# Shaping a minibinder against a DUF4189 domain-containing protein

The target is a DUF4189 domain-containing protein, or possibly one domain of it. Its binding site consists mostly of helices and loops, mixing hydrophobic side chains with polar groups.

Target sequence: MKCPIVTHDIKLNLKNRDWAFKNVGYGPANPEVEDTEFWNKRAEEWATSVDNAKTMRCGNCSAFIQTPEMMDCIVSGIQGEESNDETYANEVVDSAELGYCELFEFKCAADRTCSAWLVGGPITKPLTTAQKQMLIMAKFENGNKESEDYEED

Starting sequence of the helical binder: MASIFDSLSEEDRKIILEALKRNRKFIEKEGGKEARRMVLILMARVVKDEELLEQLIKSLESLTDEEVQQQVKEFIENN

Predicted structure:
């Protein structure tokens, strides 16, 4: 399987990320700094405590992909976009704990969250055949699906 | 009565229900395509029974986006 196009297309990645900031409250902007207003709003939206809301991050979301293959995609994309060496790309990935958000199709920082958080992640192991099929069915690209069938005979 | 959630174990159903309740407003706003995507992602992660996943794939393929959204709405409302 090829890498998701957003891992190698910085403009599309930023477009999808901006959509997530605006529409599903992807944030906080700097997760290392306390943002009381962000977490109060999220806790209210989820009808839960702030402490509980803070346990729900991209890094443990079921839409958050960090399989070895996906991490290779993210690293290679950073290397290719800026002609960066592998050391730099790995530092970027490690500092943000990047993964791929399957739901909104962009590179996410593990310590951020969004209002559409889904339990059961992250995805770090190879998927079974049925799991892969379900995620293929769940894919939305902006616009229509490609005309080709994702399944092989 | 017969919904895609009926075949889930009580443990898995509870986990999926909680996640869908948290996303109730998003699902209402975005519609059946997004409801389907969330259900597929959740089931792929929460359900460990491979044979059940194969059955769920077929069930979800047989439903329109509107039917999925309605089943999610009823699942949330009845629990």
């Amino acid at each position: 399987m090829k890498c998701p196009i957003v891992t190698h297309d910085i403009k599309l990645n930023l477009k999808n990320r901006d959509w997530a900031f605006k529409n599903v409250g992807y944030g906080p902007a700097n997760p290392e700094v306390e943002d009381t207003e962000f977490w109060n709003k999220r806790a209210e939206e989820w009808a839960t405590s702030v402490d509980n809301a803070k346990t729900m991050r991209c890094g443990n979301c079921s839409a958050f992909i960090q399989t070895p293959e996906m991490m290779d995609c993210i690293v290679s994309g950073i290397q290719g976009e800026e002609s960066n060496d592998e050391t730099y790309a790995n530092e970027v990935v490690d500092s943000a704990e990047l993964g791929y958000c399957e739901l909104f199709e962009f590179k996410c920082a593990a310590d951020r969250t969004c209002s559409a958080w889904l339990v059961g992640g992250p995805i770090t192991k190879p998927l079974t055949t049925a799991q892969k099929q379900m995620l293929i069915m769940a894919k939305f690209e902006n616009g229509n699906k490609e005309s080709e069938d994702y399944e092989e005979d | 009565m017969a919904s895609i959630f009926d075949s889930l174990s009580e443990e898995d159903r509870k986990i999926i229900l909680e996640a869908l309740k948290r996303n109730r407003k998003f699902i209402e706003k975005e519609g059946g395509k997004e409801a389907r995507r969330m259900v597929l992602i959740l089931m792929a992660r929460v359900v460990k029974d491979e044979e059940l996943l194969e059955q769920l794939i077929k069930s979800l393929e047989s439903l329109t986006d509107e039917e999925v959204q309605q089943q999610v709405k009823e699942f949330i409302e009845n629990n």

All structures and binding outcomes here are computed, and none has been checked by experiment. Each mutant is built from and compared with the reference, the best design so far. Target residues are marked as such; all others belong to the binder.

## 1. Lys33Glu/Glu50Met/Leu56Met/Ile57Glu

Q: Lys33 in helix 2 rests on target Phe140. In helix 3, Glu50 hydrogen-bonds to target Thr128 and Ala130, Leu56 grazes target Met134, and Ile57 covers target Ala130, Gln133, Met134 and Met137. Do these changes affect binding at all?

A: Yes, they greatly weaken predicted binding, leaving no reliable pose. Lost hydrogen bonds or a carboxylate beside the methionines could contribute, but the effects cannot be separated.

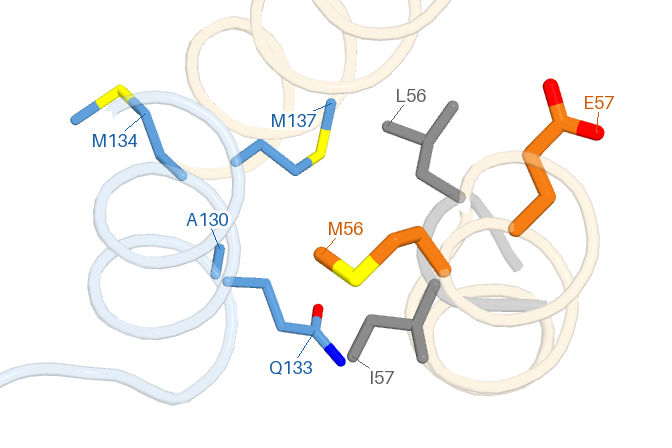
Ile57Glu and Leu56Met near target Met134 and Met137, with old side chains gray, new ones orange and target residues blue. These views use one predicted model apiece and draw its polar contacts as dashes; some don't hold up in repeat predictions, and the text doesn't count them.

## 2. Leu40Met

Q: Leu40 in helix 2 lies against target Met134, Met137 and Ala138. With methionine here, does the binder bind more or less avidly?

A: Apparently neither; predicted binding is about the same, and the reference stays. Met40 keeps those partners, and Arg37 gains contact with target Lys139. The patch seems to accept either hydrophobic side chain.

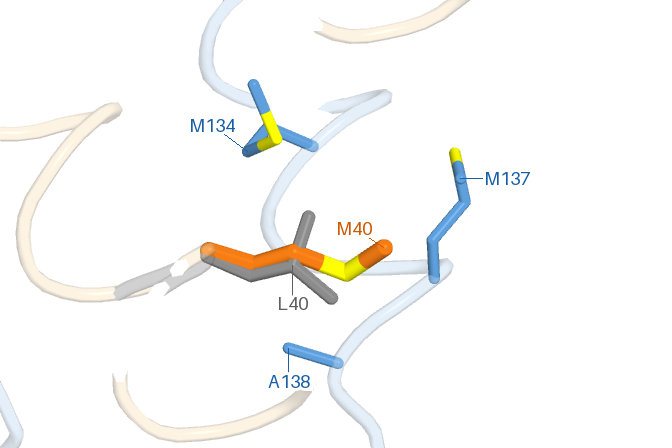
Leu40Met beside target Met134, Met137 and Ala138.

## 3. Glu50Tyr

Q: Glu50 hydrogen-bonds to target Thr128 and the backbone of target Ala130. Is it correct that the tyrosine mutant outperforms the reference?

A: Incorrect; it is predicted to do far worse and cannot be placed with confidence. A carboxylate suits the hydrogen-bond donors at the start of a target helix, and a bulky, neutral ring probably cannot replace it.

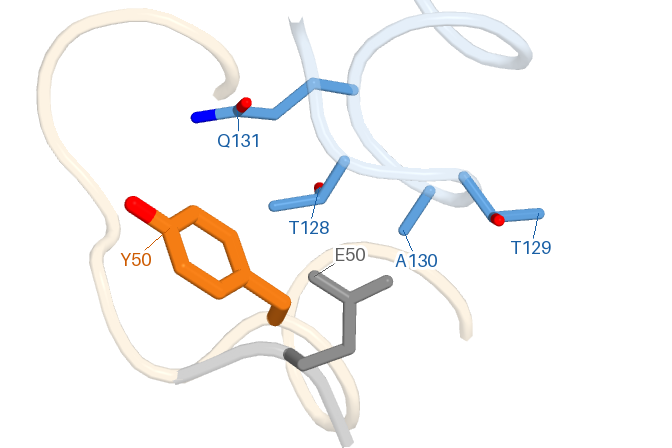
Glu50Tyr laid onto the reference pose near target Thr128 and Ala130.

## 4. Asn23Ile/Lys29Ser/Lys33Met/Ile57Lys

Q: In helix 1, Asn23 touches target Ala116 and hydrogen-bonds to the target Trp117 backbone, while Lys29 brushes target Asn23. Lys33 meets target Phe140, and Ile57 lies along the helix bearing target Met134. Do these changes alter binding?

A: Not really; together they are predicted to be neutral and are not kept. The hydrogen bonds to target Trp117 and Thr128 disappear, and Lys57 retains only target Gln133 and Met134. A new salt bridge from Arg45 to target Glu102 may compensate.

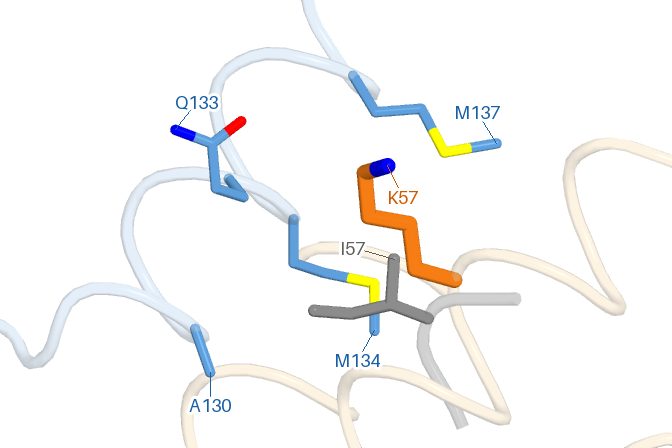
Ile57Lys beside target Ala130, Gln133, Met134 and Met137.

## 5. Arg45Tyr

Q: Arg45 in helix 2 leans on target Ser62 and Ile123. After this change, is binding more or less avid?

A: Much less avid in the prediction, with no dependable pose. A rigid ring may fit these target loops less easily than a slender, flexible chain.

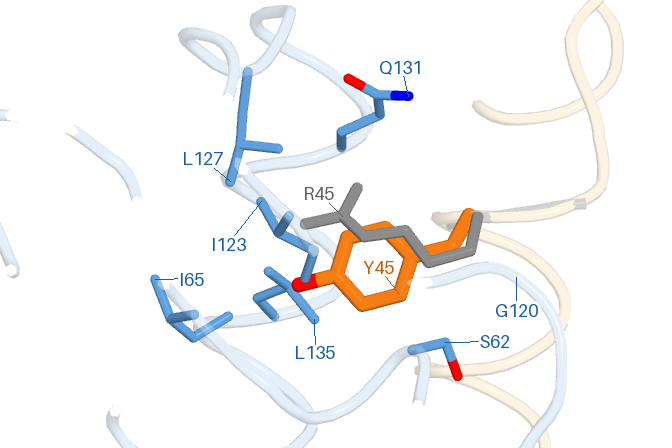
Arg45Tyr laid onto the reference pose near target Ser62, Gly120 and Ile123.

## 6. Ile41Leu/Glu50Leu

Q: Ile41 in helix 2 nestles among target Ser62, Ala63, Leu103, Leu118 and Leu135, while Glu50 bonds to target Thr128 and Ala130. Does the double leucine mutant outperform the reference?

A: No; its modelled binding is far worse and its placement uncertain. Leu50 cannot make side-chain hydrogen bonds, which might be explanation enough, so the effect of reshaping position 41 remains unknown.

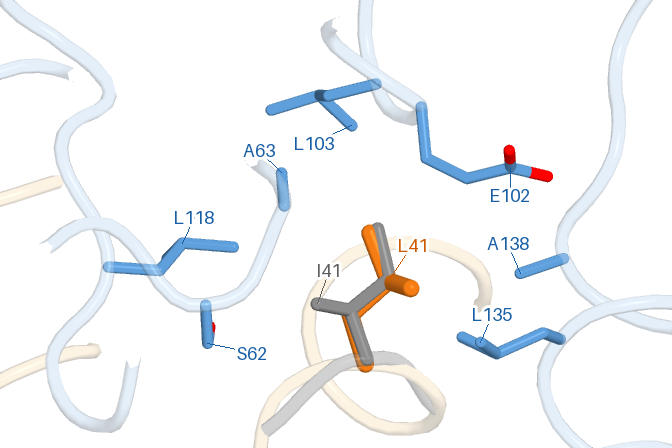
Ile41Leu laid onto the reference pose among target Leu103, Leu118 and Leu135.

## 7. Ile15Ala/Lys29Thr/Leu40Asn/Ile41Ala

Q: Ile15 and Lys29 in helix 1 skim target Val119 and Asn23, respectively. Leu40 covers the target's methionine patch, and Ile41 its leucine cluster. Do these changes do anything to binding?

A: Yes, they weaken predicted binding, and no clear pose emerges. Making position 40 polar while shrinking position 41 plausibly sacrifices hydrophobic burial, though neither change is tested alone.

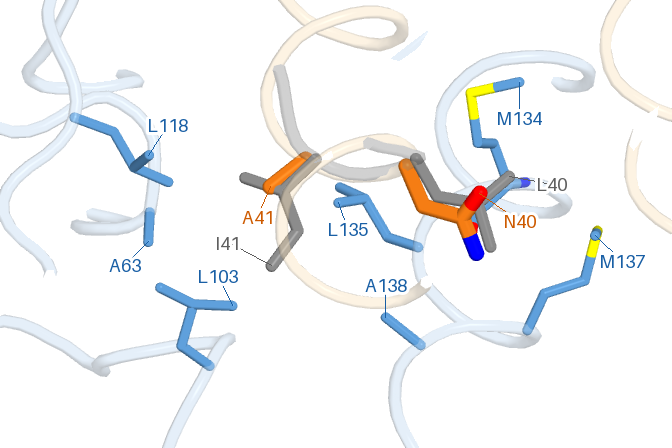
Ile41Ala and Leu40Asn near target Leu103, Leu118, Met134 and Met137.

## 8. Arg22Ile

Q: Arg22 in helix 1 lies against target Trp46, Met56 and Trp117. With isoleucine here, does the binder bind more or less avidly?

A: More avidly, the prediction suggests, and this mutant becomes the reference. Ile22 keeps target Trp46 and Met56, while Lys25 reaches target Glu45 and Phe26 reaches target Ala116. A compact, uncharged side chain probably suits this greasy patch better.

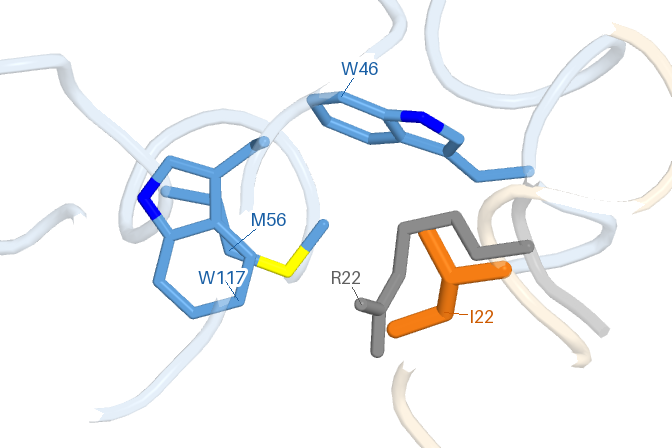
Arg22Ile beside target Trp46, Met56 and Trp117.

## 9. Glu34Ile/Met38Ile

Q: In helix 2, Glu34 grazes target Phe104 and Phe140, and Met38 rests on target Ala116 and Leu118. Is it correct that this mutant outperforms the reference?

A: Incorrect; it is predicted to underperform, despite a new salt bridge from Arg37 to target Glu105. Ile34 finds no lasting partner, and Ile38 trades methionine's contacts for target Leu103. Shorter reach at position 38 may be responsible.

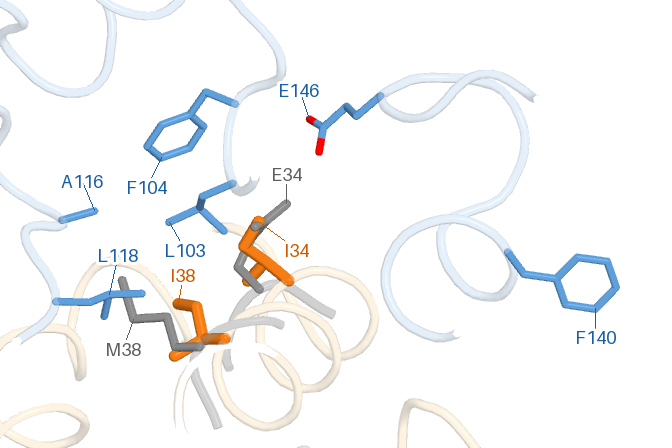
Met38Ile and Glu34Ile near target Leu103, Phe104, Ala116 and Leu118.

## 10. Met38Val

Q: Met38 spans target Ala116 and Leu118. Does changing it alone to valine affect binding?

A: Yes, it weakens computed binding. Val38 only brushes target Leu103 and Leu118. Together with the isoleucine mutant, this suggests that short, branched side chains cannot stretch across this surface as methionine does.

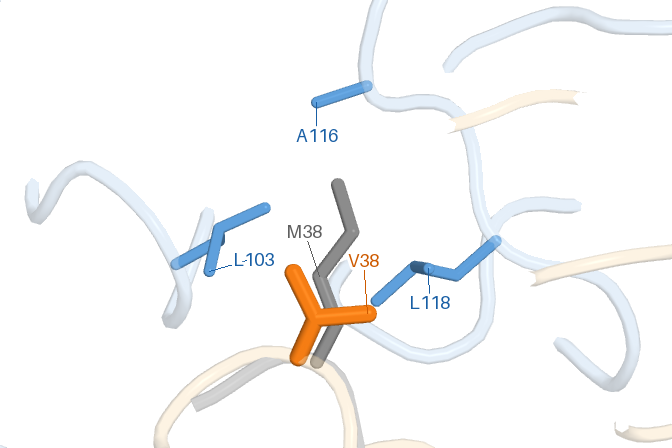
Met38Val beside target Leu103, Ala116 and Leu118.

## 11. Phe26Val

Q: Phe26 in helix 1 contacts target Val24, Phe104 and Ala116. With valine here, is binding more or less avid?

A: Less avid, according to the prediction. Val26 touches target Ser115 and Ala116 but loses target Val24 and Phe104. The large ring probably bridges hydrophobic residues too far apart for valine.

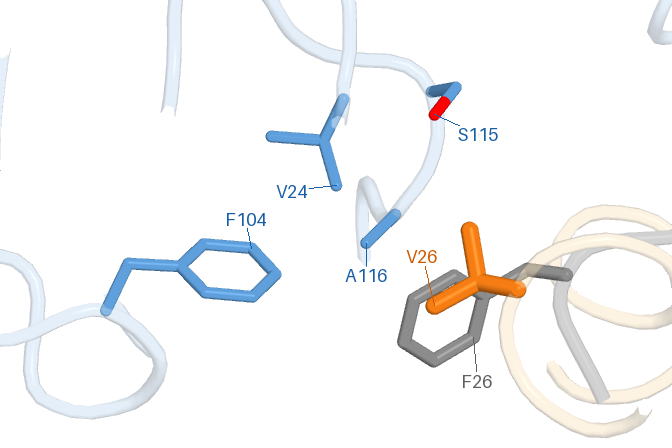
Phe26Val beside target Val24, Phe104, Ser115 and Ala116.

## 12. Ile15Leu/Phe26Leu/Leu53Tyr/Glu61Gln

Q: Ile15 skims target Val119, and Phe26 bridges target Val24, Phe104 and Ala116. In helix 3, Leu53 meets target Ala130 and Met134, and Glu61 meets target Met137. Does this mutant outperform the reference?

A: No; predicted binding falls far short, without a trustworthy pose. Losing the ring at position 26 or crowding position 53 could explain it, but neither is isolated.

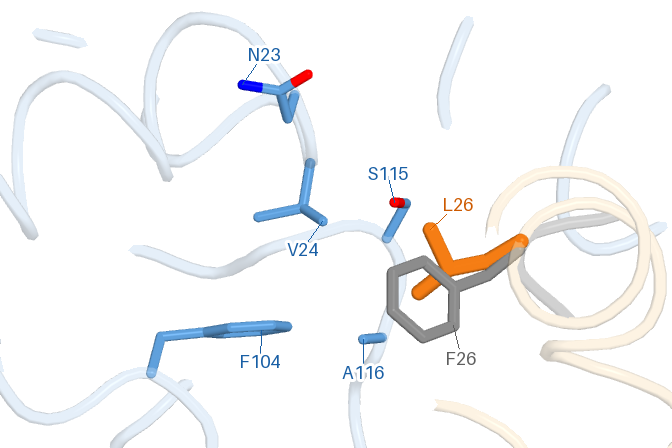
Phe26Leu laid onto the reference pose near target Val24, Phe104 and Ala116.

## 13. Ile22Ala/Asn23Asp/Arg45His/Glu50Arg

Q: Ile22 touches target Trp46 and Met56, and Arg45 touches target Ser62 and Ile123. Asn23 and Glu50 hydrogen-bond to target Trp117 and Thr128, respectively. Do these changes matter for binding?

A: Yes, they sharply weaken modelled binding and leave the pose unresolved. Less hydrophobic surface at position 22, a ring at 45 and reversed charge at 50 are all possible causes.

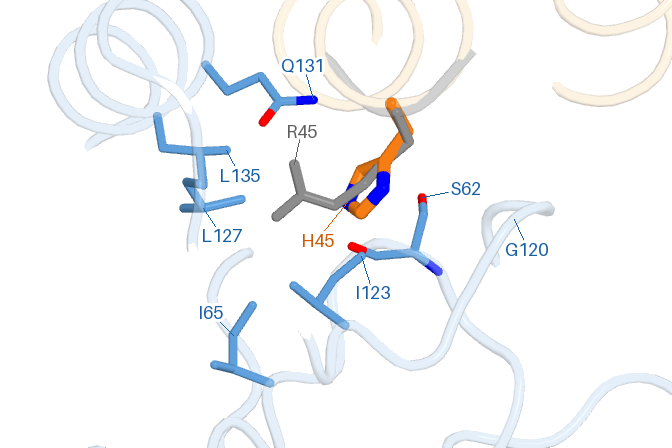
Arg45His laid onto the reference pose near target Ser62, Gly120 and Ile123.

## 14. Val46Ile

Q: Val46 in helix 2 has no consistent contact with the target. With isoleucine here, does the binder bind more or less avidly?

A: More avidly by prediction, so the change is carried forward. Ile46 lightly touches target Val119 and Gly120, and Arg45 now rests against that glycine. The extra carbon may help close a gap beside this loop.

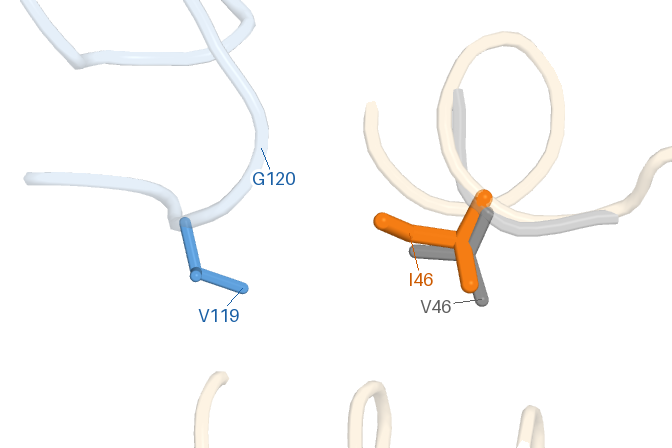
Val46Ile beside target Val119 and Gly120.

## 15. Ala19Ser/Arg45Gln

Q: Ala19 in helix 1 grazes target Val119. Arg45 contacts target Ser62, Gly120 and Ile123, hydrogen-bonding to the glycine's backbone. Is it correct that this mutant outperforms the reference?

A: Correct; it is predicted to bind better and becomes the reference. Ser19 rests on target Val119 and hydrogen-bonds to its backbone, while Gln45 preserves arginine's contacts. The added hydroxyl may outweigh a lost bond from Lys29 to target Asn23, though either change could supply the gain.

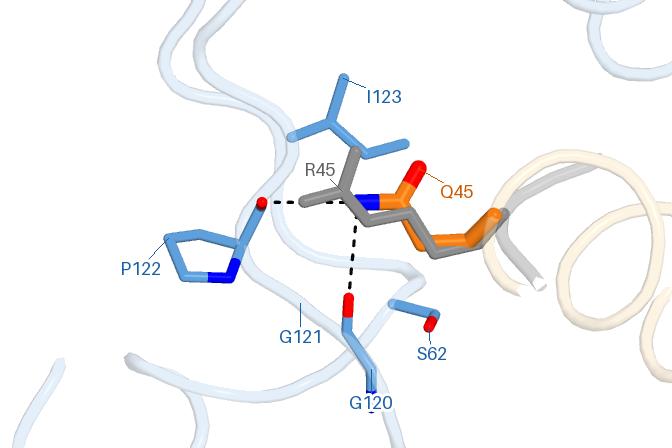
Arg45Gln beside target Ser62, Gly120 and Ile123.

## 16. Arg37Lys/Glu50Asp/Leu60Phe/Glu77Asp

Q: Arg37 in helix 2 hydrogen-bonds to the backbones of target Leu103 and Ala138 and touches target Phe140. Glu50 bonds to target Thr128, Leu60 in helix 3 brushes target Met134 and Met137, and Glu77 in helix 4 lacks a regular target partner. Do these changes affect binding?

A: Yes, they strengthen predicted binding, and all are kept. Lys37 retains the bond to target Leu103 and forms a salt bridge with target Glu105. Asp50 still bonds to target Thr128, Phe60 settles against target Met137, and Asp77 remains unengaged. Charge pairing and fuller packing may both help, but no single change can be credited.

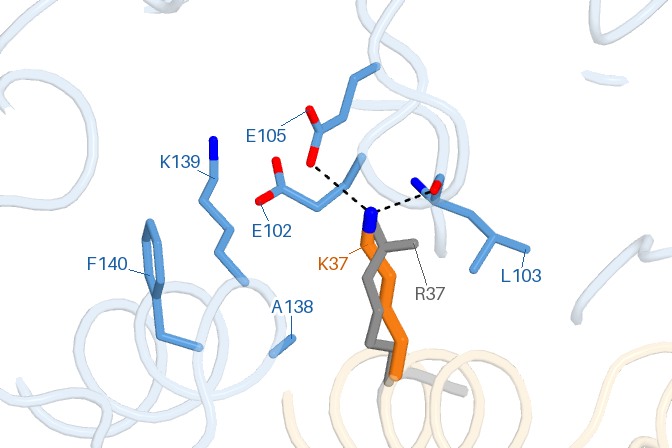
Arg37Lys beside target Leu103, Glu105, Ala138 and Phe140.

## 17. Met1Gly

Q: Met1, at the binder's amino terminus, makes no sustained target contact. With glycine here, is binding more or less avid?

A: Apparently neither; computed binding looks unchanged, and the reference stays. Gly1 does not engage the target either, which probably explains the result.

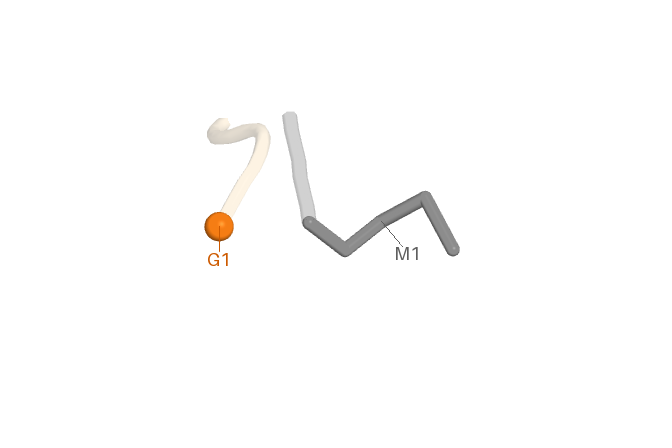
Met1Gly, with no target residue near enough to draw.

## The resulting design

Mutant 16 is the overall best, predicted to bind far better than the start and with a confidently modelled interface. It carries Ala19Ser/Arg22Ile/Arg37Lys/Arg45Gln/Val46Ile/Glu50Asp/Leu60Phe/Glu77Asp.

Final sequence: MASIFDSLSEEDRKIILESLKINRKFIEKEGGKEARKMVLILMAQIVKDDELLEQLIKSFESLTDEEVQQQVKEFIDNN

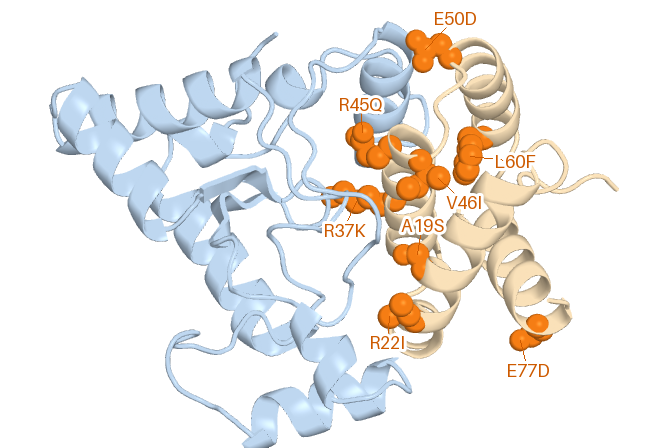
The final complex, with the target pale blue, the binder pale orange and side chains that differ from the start as orange spheres.

## What this target wants from a binder

The predictions favor a hydrophobic center on helix 2: long methionine at 38, leucine or methionine at 40, Ile41 in the target's leucine cluster and Ile46 beside target Val119. Helix 1 does best with Ile22 against target Trp46 and Met56, and an aromatic Phe26 reaching target Val24 and Phe104. On helix 3, Leu53, Ile57 and Phe60 cover target Met134 and Met137.

Around this center, the favored design places Ser19 and Asn23 against the target backbone, Lys37 by target Glu105, a flexible polar chain at 45 and an acid at 50 by target Thr128. Several of these choices rest only on combined changes.

The predictions argue against small branched residues at 26 or 38 and tyrosine at 45 or 50. More tentatively, they discourage any loss of the acid at 50 and the removal of hydrophobic bulk from 40 and 41 together.